# Nanobody Recognition of a PadR N-Terminal Domain Protein

The target was the transcription regulator PadR N-terminal domain-containing protein from Candidatus Aenigmatarchaeota archaeon.

Target sequence: MQREMYGTIFPLERGVSREEERRLVNELLDFIILSELYRGRMHGYALMKNIKRKFGYNPGTSRVYPTLWQLERKGYITSERIEANGRLRRVYELTKRGRLIFSFISRELESMLRKMKSISPAEKWYRRLLLDTSNFSLKG

Starting nanobody, numbered sequentially along the chain: EVQLVESGGGVVQPGGSLRLSCVASRIGGPIGAMAWYRQTPGNQRDWLATIGFLGVTDYADSVKGRFTVSRDNAKNTVYLQMNSLRPEDTALYYCRDLVLGYWGQGTLVTVSS

In silico complex, binder last:
Amino acid sequence: MQREMYGTIFPLERGVSREEERRLVNELLDFIILSELYRGRMHGYALMKNIKRKFGYNPGTSRVYPTLWQLERKGYITSERIEANGRLRRVYELTKRGRLIFSFISRELESMLRKMKSISPAEKWYRRLLLDTSNFSLKG
Amino acid sequence: EVQLVESGGGVVQPGGSLRLSCVASRIGGPIGAMAWYRQTPGNQRDWLATIGFLGVTDYADSVKGRFTVSRDNAKNTVYLQMNSLRPEDTALYYCRDLVLGYWGQGTLVTVSS
């Protein structure tokens, strides 16, 4: 049961060490964040929990919030403060431009990964996983 | 296939600056996520800086505030601006395509008086 939570936790063990996975998550964080927000708006803590669930690693507030700030400055995401239950929290969502650029990059990545000749098995697998944590995106 | 070529290395005095370039050829689309690494003899490559698909940048603590990564998509080029260089920055510098896993051949930076 725990293994099927998103299927992403265990496939990484065959070709990618925990250290490599952490490095790749940090290096591709801006795209990973867009991928998460493509599925729906969420606050920063939910985002970090989703990343931890999928990749077994939480990049932490010190990486995630500066990345969110840069993405918002660039016009790919927007946020608003919502008061709920006496607490203020910031909820993030993709802008129209953010959705368009995510779709474009995803399509380009699928095309590149199909050529497979020059990508290690671990990196090919990891790139597909970044595009989608389920078989839904593999239909491309 | 993607080919990465670094340039801009050389000899510089402590406190000096250099700008490295990484030109990517034969990309099936725009430059993706790219990173800079460096390596000294006998050691593993150390990550320095990343510029992501969306242009978001991140840096290793050892270079934060001194190094800046940027890119020019029209030229398929990523840059590493290195300021306030120290003897400890002497290394072979590599760029890497994070999606395809390709490495360049490296460009040598020597910081000495």
């Amino acid at each position: 049961m725990q293994r099927e939570m998103y299927g992403t936790i265990f496939p990484l063990e065959r070709g990618v060490s925990r250290e490599e996975e952490r490095r790749l998550v940090n290096e591709l964080l801006d795209f990973i964040i867009l991928s998460e927000l493509y599925r729906g708006r969420m606050h920063g803590y939910a985002l970090m929990k989703n990343i931890k669930r999928k990749f077994g690693y939480n990049p932490g507030t010190s990486r995630v919030y500066p990345t969110l700030w840069q993405l918002e400055r660039k016009g790919y995401i927007t946020s608003e403060r919502i008061e709920a239950n006496g607490r203020l929290r910031r909820v993030y969502e993709l802008t129209k431009r953010g959705r368009l650029i995510f779709s474009f990059i995803s399509r380009e990545l699928e095309s590149m990964l199909r050529k497979m000749k020059s990508i290690s098995p671990a990196e090919k697998w990891y790139r597909r996983l970044l595009l989608d944590t389920s078989n839904f995106s593999l239909k491309g | 296939e993607v080919q990465l070529v670094e340039s801009g290395g050389g000899v510089v005095q402590p406190g000096g600056s250099l700008r490295l370039s990484c030109v990517a050829s034969r990309i099936g689309g725009p430059i993706g996520a790219m990173a800079w690494y460096r390596q000294t003899p006998g050691n593993q490559r150390d990550w320095l800086a990343t510029i992501g698909f969306l242009g978001v940048t991140d840096y290793a603590d050892s270079v934060k505030g001194r190094f800046t990564v940027s890119r020019d998509n029209a030229k398929n080029t990523v840059y590493l601006q290195m300021n306030s260089l120290r003897p400890e920055d002497t290394a072979l510098y590599y760029c890497r395509d994070l999606v395809l896993g390709y490495w360049g051949q490296g460009t040598l930076v020597t910081v000495s008086s």

All structures and changes in binding described here were predicted by computation, and none was measured.

## 1. Gly55→His

According to the prediction, the Gly55→His mutant bound far worse than the starting nanobody, which remained the working design. Gly55, in the binder's CDR2 loop, had only grazed the target's Asp30, Gln70 and Lys74. With histidine, no reliable binding arrangement emerged. Glycine takes little room and permits unusual backbone angles, and either property may have mattered.

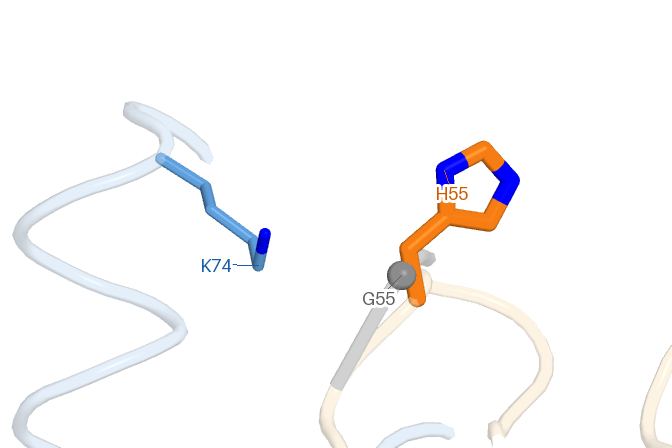
Gly55→His near the target's Lys74, with the old side chain in gray, the new one in orange and target residues in blue. Only one of the repeated predictions is pictured each time, with dashes for its possible hydrogen bonds; a bond that most other predictions lack is treated as absent in the text.

## 2. Val99→Gly

The CDR3 swap Val99→Gly ranked far below the working design in predicted binding. Valine had rested against the target's helical Leu109, whereas the mutant could not be placed with confidence. Removing the side chain probably cost a hydrophobic contact and may also have loosened the loop.

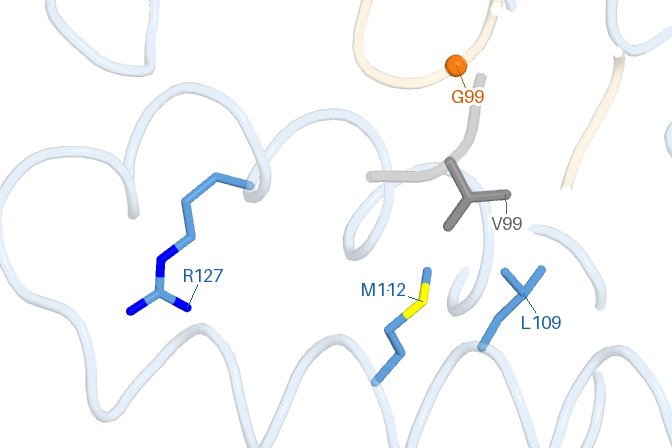
Val99→Gly beside the target's Leu109, Met112 and Arg127.

## 3. Leu54→Ile

Assessed by computation, Leu54→Ile greatly underperformed the working design. In CDR2, Leu54 had hydrogen-bonded through its backbone to the target's Asp30 and nestled among Asp30, Phe31, Leu34, Leu71, Tyr76, Ile101 and Ile105. The mutant had no dependable pose. Isoleucine matches leucine in size but branches closer to the backbone, suggesting that this largely hydrophobic pocket was sensitive to shape.

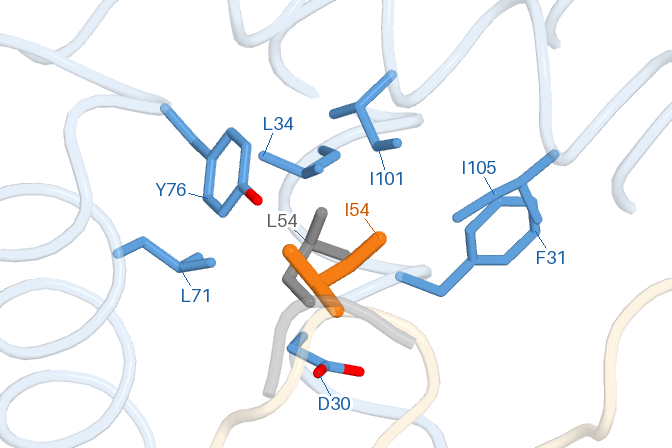
Leu54→Ile among target residues including Phe31, Leu34, Leu71 and Ile105.

## 4. Gly55→Trp

The predicted affinity of Gly55→Trp came out behind that of the working design. Like glycine, tryptophan only brushed the target's Asp30, Gln70 and Lys74. Its neighbors in the binder suffered: Leu54 lost contact with the target's Phe31, and Val56 lost its backbone hydrogen bond to Asp30. Together with the histidine mutant, this suggested that a bulky residue here disturbed the seating of CDR2.

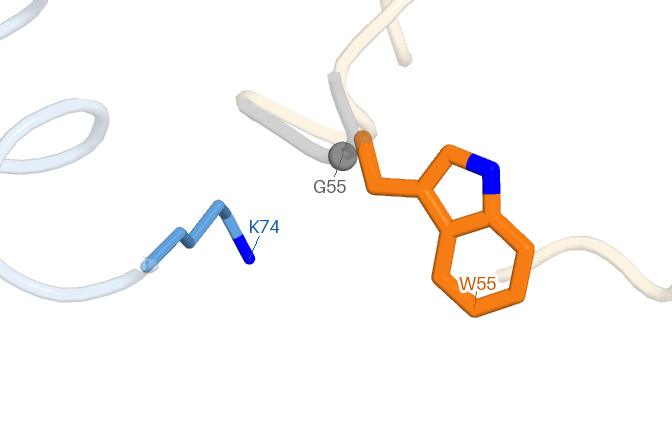
Gly55→Trp near the target's Lys74.

## 5. Pro30→Phe and Tyr102→Phe

The mutant combining Pro30→Phe and Tyr102→Phe was predicted to bind better than the working design, and replaced it. In CDR1, Pro30 had leaned on the target's Phe104 alone, while the larger phenylalanine also reached Ile105 and Glu108 on the same helix. In CDR3, Tyr102 had skimmed the target's Ser118, and Phe102 made no lasting contact. The binder's Val99 also gained packing against the target's Met112. Broader coverage by Phe30 was a plausible explanation, but neither swap was made alone.

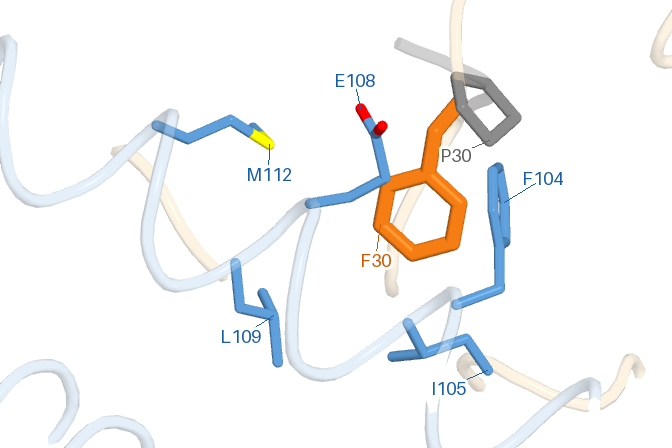
Pro30→Phe beside target residues including Phe104, Ile105 and Glu108.

## 6. Phe30→Lys

Phe30→Lys stood far below the new working design in predicted binding. Where the ring had lain against the target's Phe104, Ile105 and Glu108, lysine made only glancing contact with Phe104, Glu108 and Met112. The binder shifted, losing the packing of its Leu54 on Phe31, that of its Val99 on Met112, and the backbone hydrogen bond from its Val56 to the target's Asp30. Any attraction to Glu108 apparently failed to replace the ring's nonpolar surface.

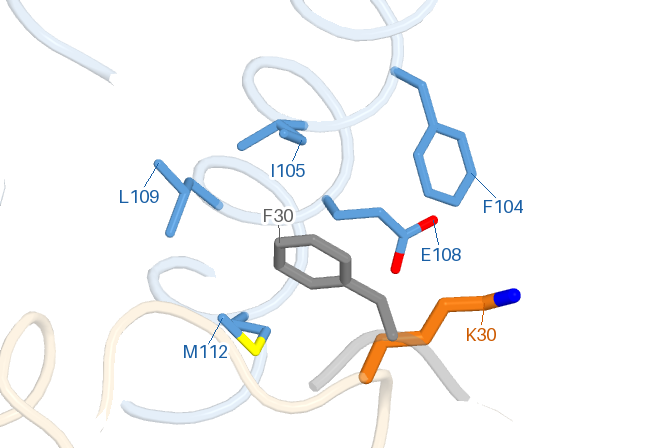
Phe30→Lys beside target residues including Phe104, Glu108 and Met112.

## 7. Leu54→Ala

In the computed comparison, Leu54→Ala performed far worse than the working design. Leucine had filled the pocket lined by the target's Phe31, Leu34, Leu71 and Ile105, and the alanine mutant found no convincing fit. A lone methyl group, though nonpolar, would probably have left most of that space empty.

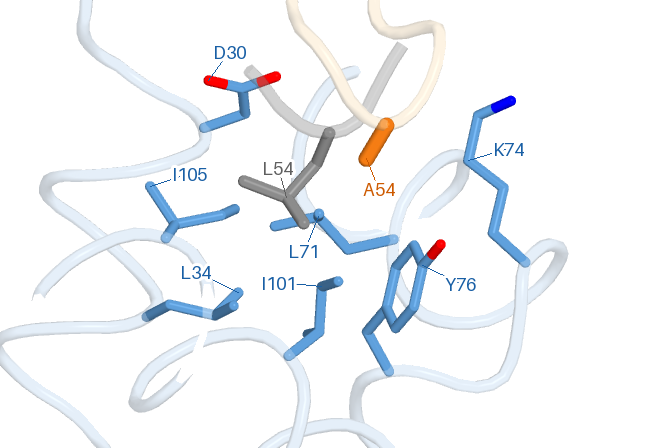
Leu54→Ala laid onto the earlier design's pose, near the target's Leu34, Leu71, Tyr76 and Ile105.

## 8. Phe30→Asp

The modelled affinity of Phe30→Asp fell far short of the working design's. The ring that had covered the target's Phe104, Ile105 and Glu108 was gone, and the binder's position became uncertain. Repulsion from Glu108 may have contributed, but because positively charged lysine had also fared badly, loss of hydrophobic packing was the likelier common cause.

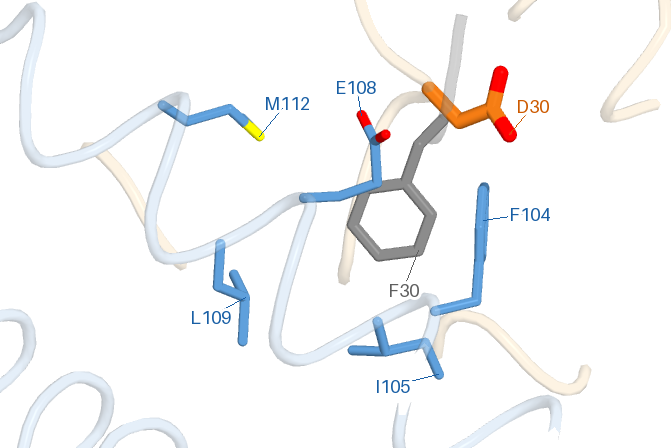
Phe30→Asp laid onto the earlier design's pose, near the target's Phe104, Ile105 and Glu108.

## 9. Leu54→Ser

By prediction, the Leu54→Ser mutant bound much more weakly than the working design. No trustworthy arrangement replaced leucine's extensive contacts with the target's pocket. Serine presumably shared alanine's lack of reach, while bringing a hydroxyl group into mostly nonpolar surroundings.

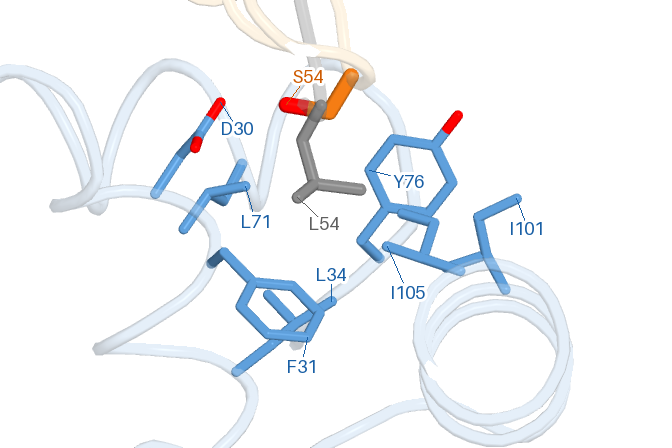
Leu54→Ser laid onto the earlier design's pose, near the target's Phe31, Leu34, Leu71 and Ile105.

## 10. Ala33→Ile and Leu54→Asn

The pair Ala33→Ile and Leu54→Asn placed far behind the working design in predicted binding. Ala33, in CDR1, had made no persistent target contact, whereas Leu54 had occupied the hydrophobic pocket. The mutant could not be positioned reliably. Asparagine resembles leucine in outline, but its polar amide is costly to bury. That fitted the earlier results at position 54, although Ile33 could also have contributed.

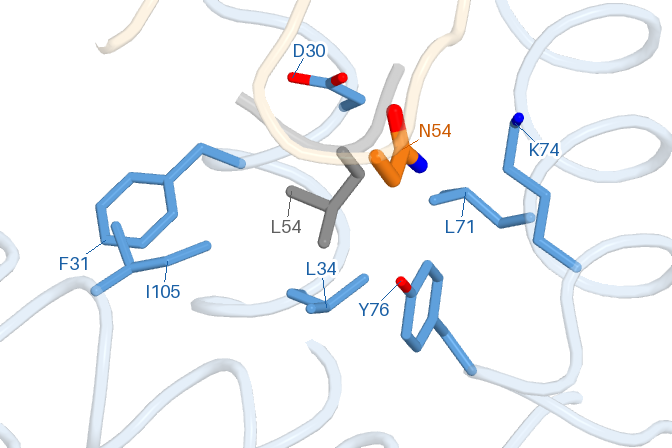
Leu54→Asn laid onto the earlier design's pose, near the target's Phe31, Leu34, Leu71 and Tyr76.

## 11. Ala33→Leu and Leu100→Phe

Evaluated together, Ala33→Leu and Leu100→Phe were predicted to underperform the working design by a wide margin. Ala33 had stayed clear of the target, while Leu100 in CDR3 had rested on the target's loop residue Met116. No well-defined complex resulted. Both swaps added bulk, so crowding was possible at either site, but the contacts did not reveal the cause.

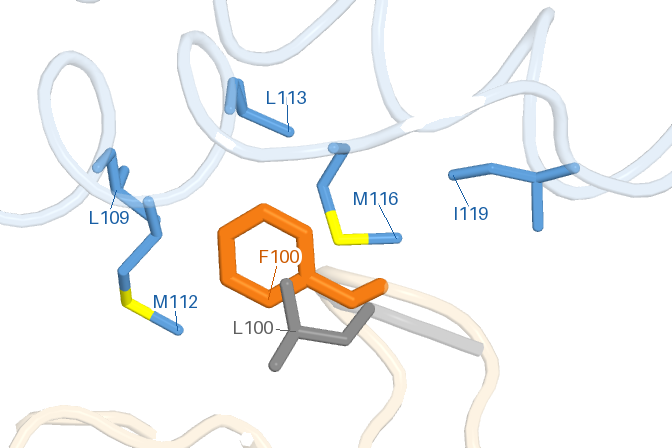
Leu100→Phe laid onto the earlier design's pose, near the target's Met112, Met116 and Ile119.

## 12. Phe53→Leu

The predicted affinity of Phe53→Leu came out ahead, and this mutant became the working design. In CDR2, both residues packed against the target's Leu28, Phe31, Ile105 and Leu109, and both made a backbone hydrogen bond to Asp30. These unchanged contacts did not explain the gain. The smaller, more flexible leucine may simply have settled more comfortably on this hydrophobic patch.

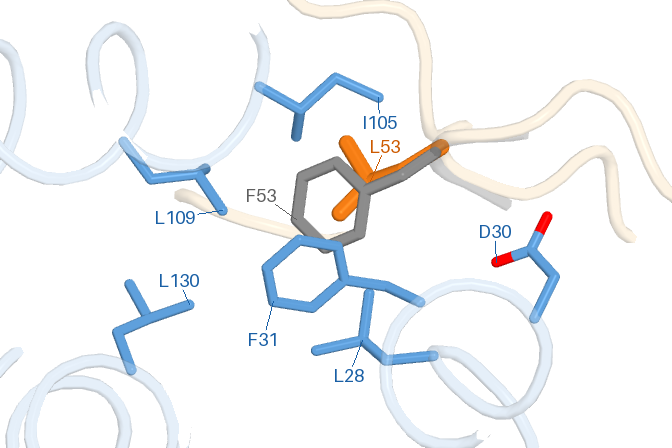
Phe53→Leu among target residues including Leu28, Phe31, Ile105 and Leu109.

## 13. Leu98→Val

According to the model, Leu98→Val bound better than the working design, and the swap was carried forward. In CDR3, Leu98 had packed against the target's Glu27 and made a backbone hydrogen bond to Tyr126. Valine lost that bond but touched both Glu27 and Leu28. Its shorter side chain may have let the loop lie more snugly against their helix.

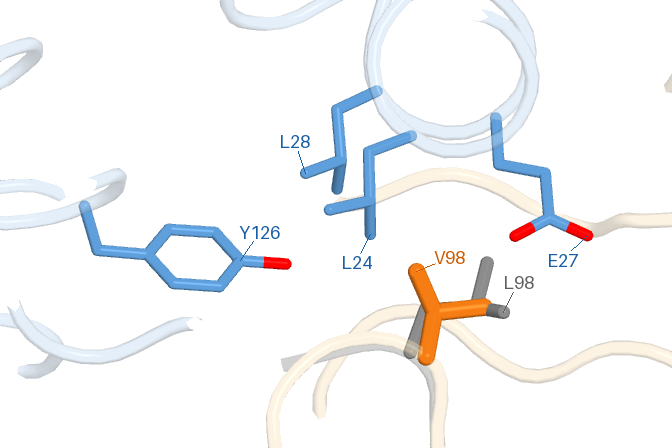
Leu98→Val beside the target's Leu24, Glu27, Leu28 and Tyr126.

## 14. Leu54→Ile and Val99→Ser

Against the working design, the combination of Leu54→Ile and Val99→Ser ranked far lower in predicted binding. Ile54 kept leucine's backbone bond and pocket contacts, except with the target's Ile101. Val99 had packed against the target's Leu109, Met112 and Tyr126, with a backbone hydrogen bond to Ser120. Serine touched only Tyr126, to which it hydrogen-bonded. The binder's Arg26 gained contact with Met112, but the new interactions apparently did not offset the lost ones. Since isoleucine alone had been very unfavorable earlier, serine's share of the decline was unclear.

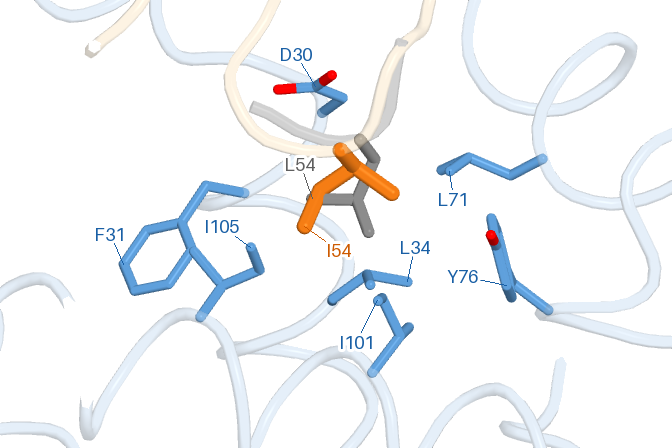
Leu54→Ile among target residues including Phe31, Leu34, Ile101 and Ile105.

## 15. Leu53→Glu and Val56→His

When modelled, the mutant with Leu53→Glu and Val56→His performed far below the working design. Leu53 had contacted the target's Leu28, Phe31 and Ile105, and Val56 had contacted Asp30, Thr67, Gln70 and Leu71. Both had made backbone hydrogen bonds to Asp30. The mutant yielded no credible pose. Glutamate would have put a negative charge on a hydrophobic patch near Asp30, and histidine may have crowded its site, but their effects could not be separated.

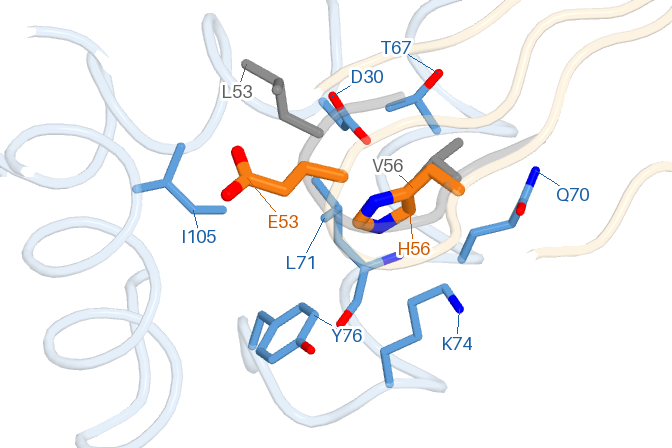
Leu53→Glu and Val56→His laid onto the earlier design's pose, near the target's Asp30, Gln70, Leu71 and Ile105.

## 16. Gly29→Asp and Gly52→Tyr

With Gly29→Asp and Gly52→Tyr, the computed affinity came out far behind the working design's. Gly29 in CDR1 had lacked a stable target contact, and Gly52 in CDR2 had lain just within reach of the target's Glu27 and Asp30. The mutant's placement was unresolved. Tyrosine may have been too large so near the helix, or losing either glycine may have altered a loop's shape.

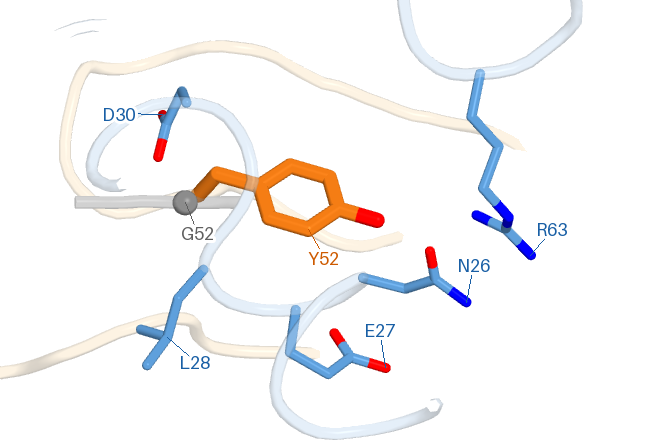
Gly52→Tyr beside target residues including Asn26, Glu27 and Asp30.

## 17. Gly52→Lys

Gly52→Lys was predicted to bind worse than the working design. Where glycine had scarcely met the target's Glu27 and Asp30, lysine packed against both and hydrogen-bonded to the backbone of Asn26. The binder's Phe102 also gained contact with the target's Met116. However, lysine formed no salt bridge with either acid, and the binder's framework residue Tyr37 lost its hydrogen bond to Glu27. The added contacts seemingly did not repay that disruption.

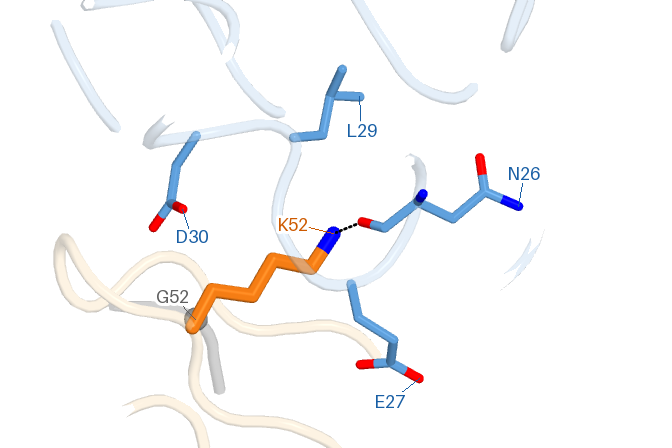
Gly52→Lys beside the target's Asn26, Glu27, Leu29 and Asp30.

## 18. Gly29→Glu and Leu54→Ser

The predicted standing of Gly29→Glu with Leu54→Ser was far below that of the working design. Gly29 had held no regular contact with the target, while Leu54 had anchored CDR2 in the pocket. No reliable complex was obtained. Ser54 alone had given the same result earlier and could have accounted for this one, leaving the effect of Glu29 unknown.

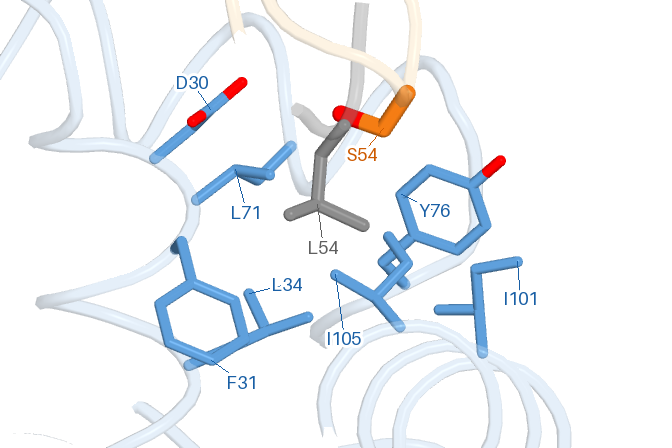
Leu54→Ser laid onto the earlier design's pose, near the target's Phe31, Leu34, Leu71 and Ile105.

## The resulting design

The best design overall carried Pro30→Phe, Phe53→Leu, Leu98→Val and Tyr102→Phe. It was predicted to bind far better than the starting nanobody, with a confidently modelled interface.

Final sequence: EVQLVESGGGVVQPGGSLRLSCVASRIGGFIGAMAWYRQTPGNQRDWLATIGLLGVTDYADSVKGRFTVSRDNAKNTVYLQMNSLRPEDTALYYCRDVVLGFWGQGTLVTVSS

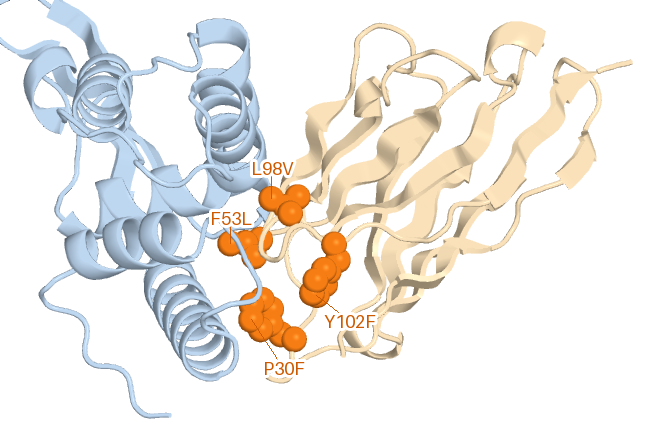
The whole final complex, with the target in pale blue, the binder in pale orange and side chains that differ from the start as orange spheres.

## What the target wants from a binder

The predictions favored a closely fitted, hydrophobic CDR2. The binder's Leu54 filled the pocket formed by the target's Phe31, Leu34, Leu71, Tyr76, Ile101 and Ile105, and every mutant that replaced it fared far worse. Leucine was preferred to phenylalanine at position 53, and Val56 lay against the target's Thr67, Gln70 and Leu71. The backbones of binder residues 53 to 56 all hydrogen-bonded to the target's Asp30, and glycine surpassed every alternative tried at 52 and 55.

Nonpolar side chains were also favored in the other loops. Phenylalanine at binder position 30, which ended up against the target's Glu108 and Met112, outperformed both charged replacements. In CDR3, Val98 met the target's Glu27 and Leu28, and Val99 met Leu109, Met112 and Tyr126. Leu100 covered Met112 and Met116, and Phe102 touched Ile119.

Several supporting residues were never varied. The binder's Tyr37 hydrogen-bonded to the target's Glu27, its Thr57 backbone bonded to Gln70, and its Asp58 formed a salt bridge with Arg63. Its Arg96 remained near the like-charged Arg23 of the target, a possible liability.

The predictions argued against shrinking or reshaping the binder's Leu54, stripping the side chain from Val99, placing a charge at position 30, or adding bulk at 52 and 55. They favored nonpolar side chains that fitted the target's hydrophobic surfaces while leaving the CDR2 backbone seated against Asp30.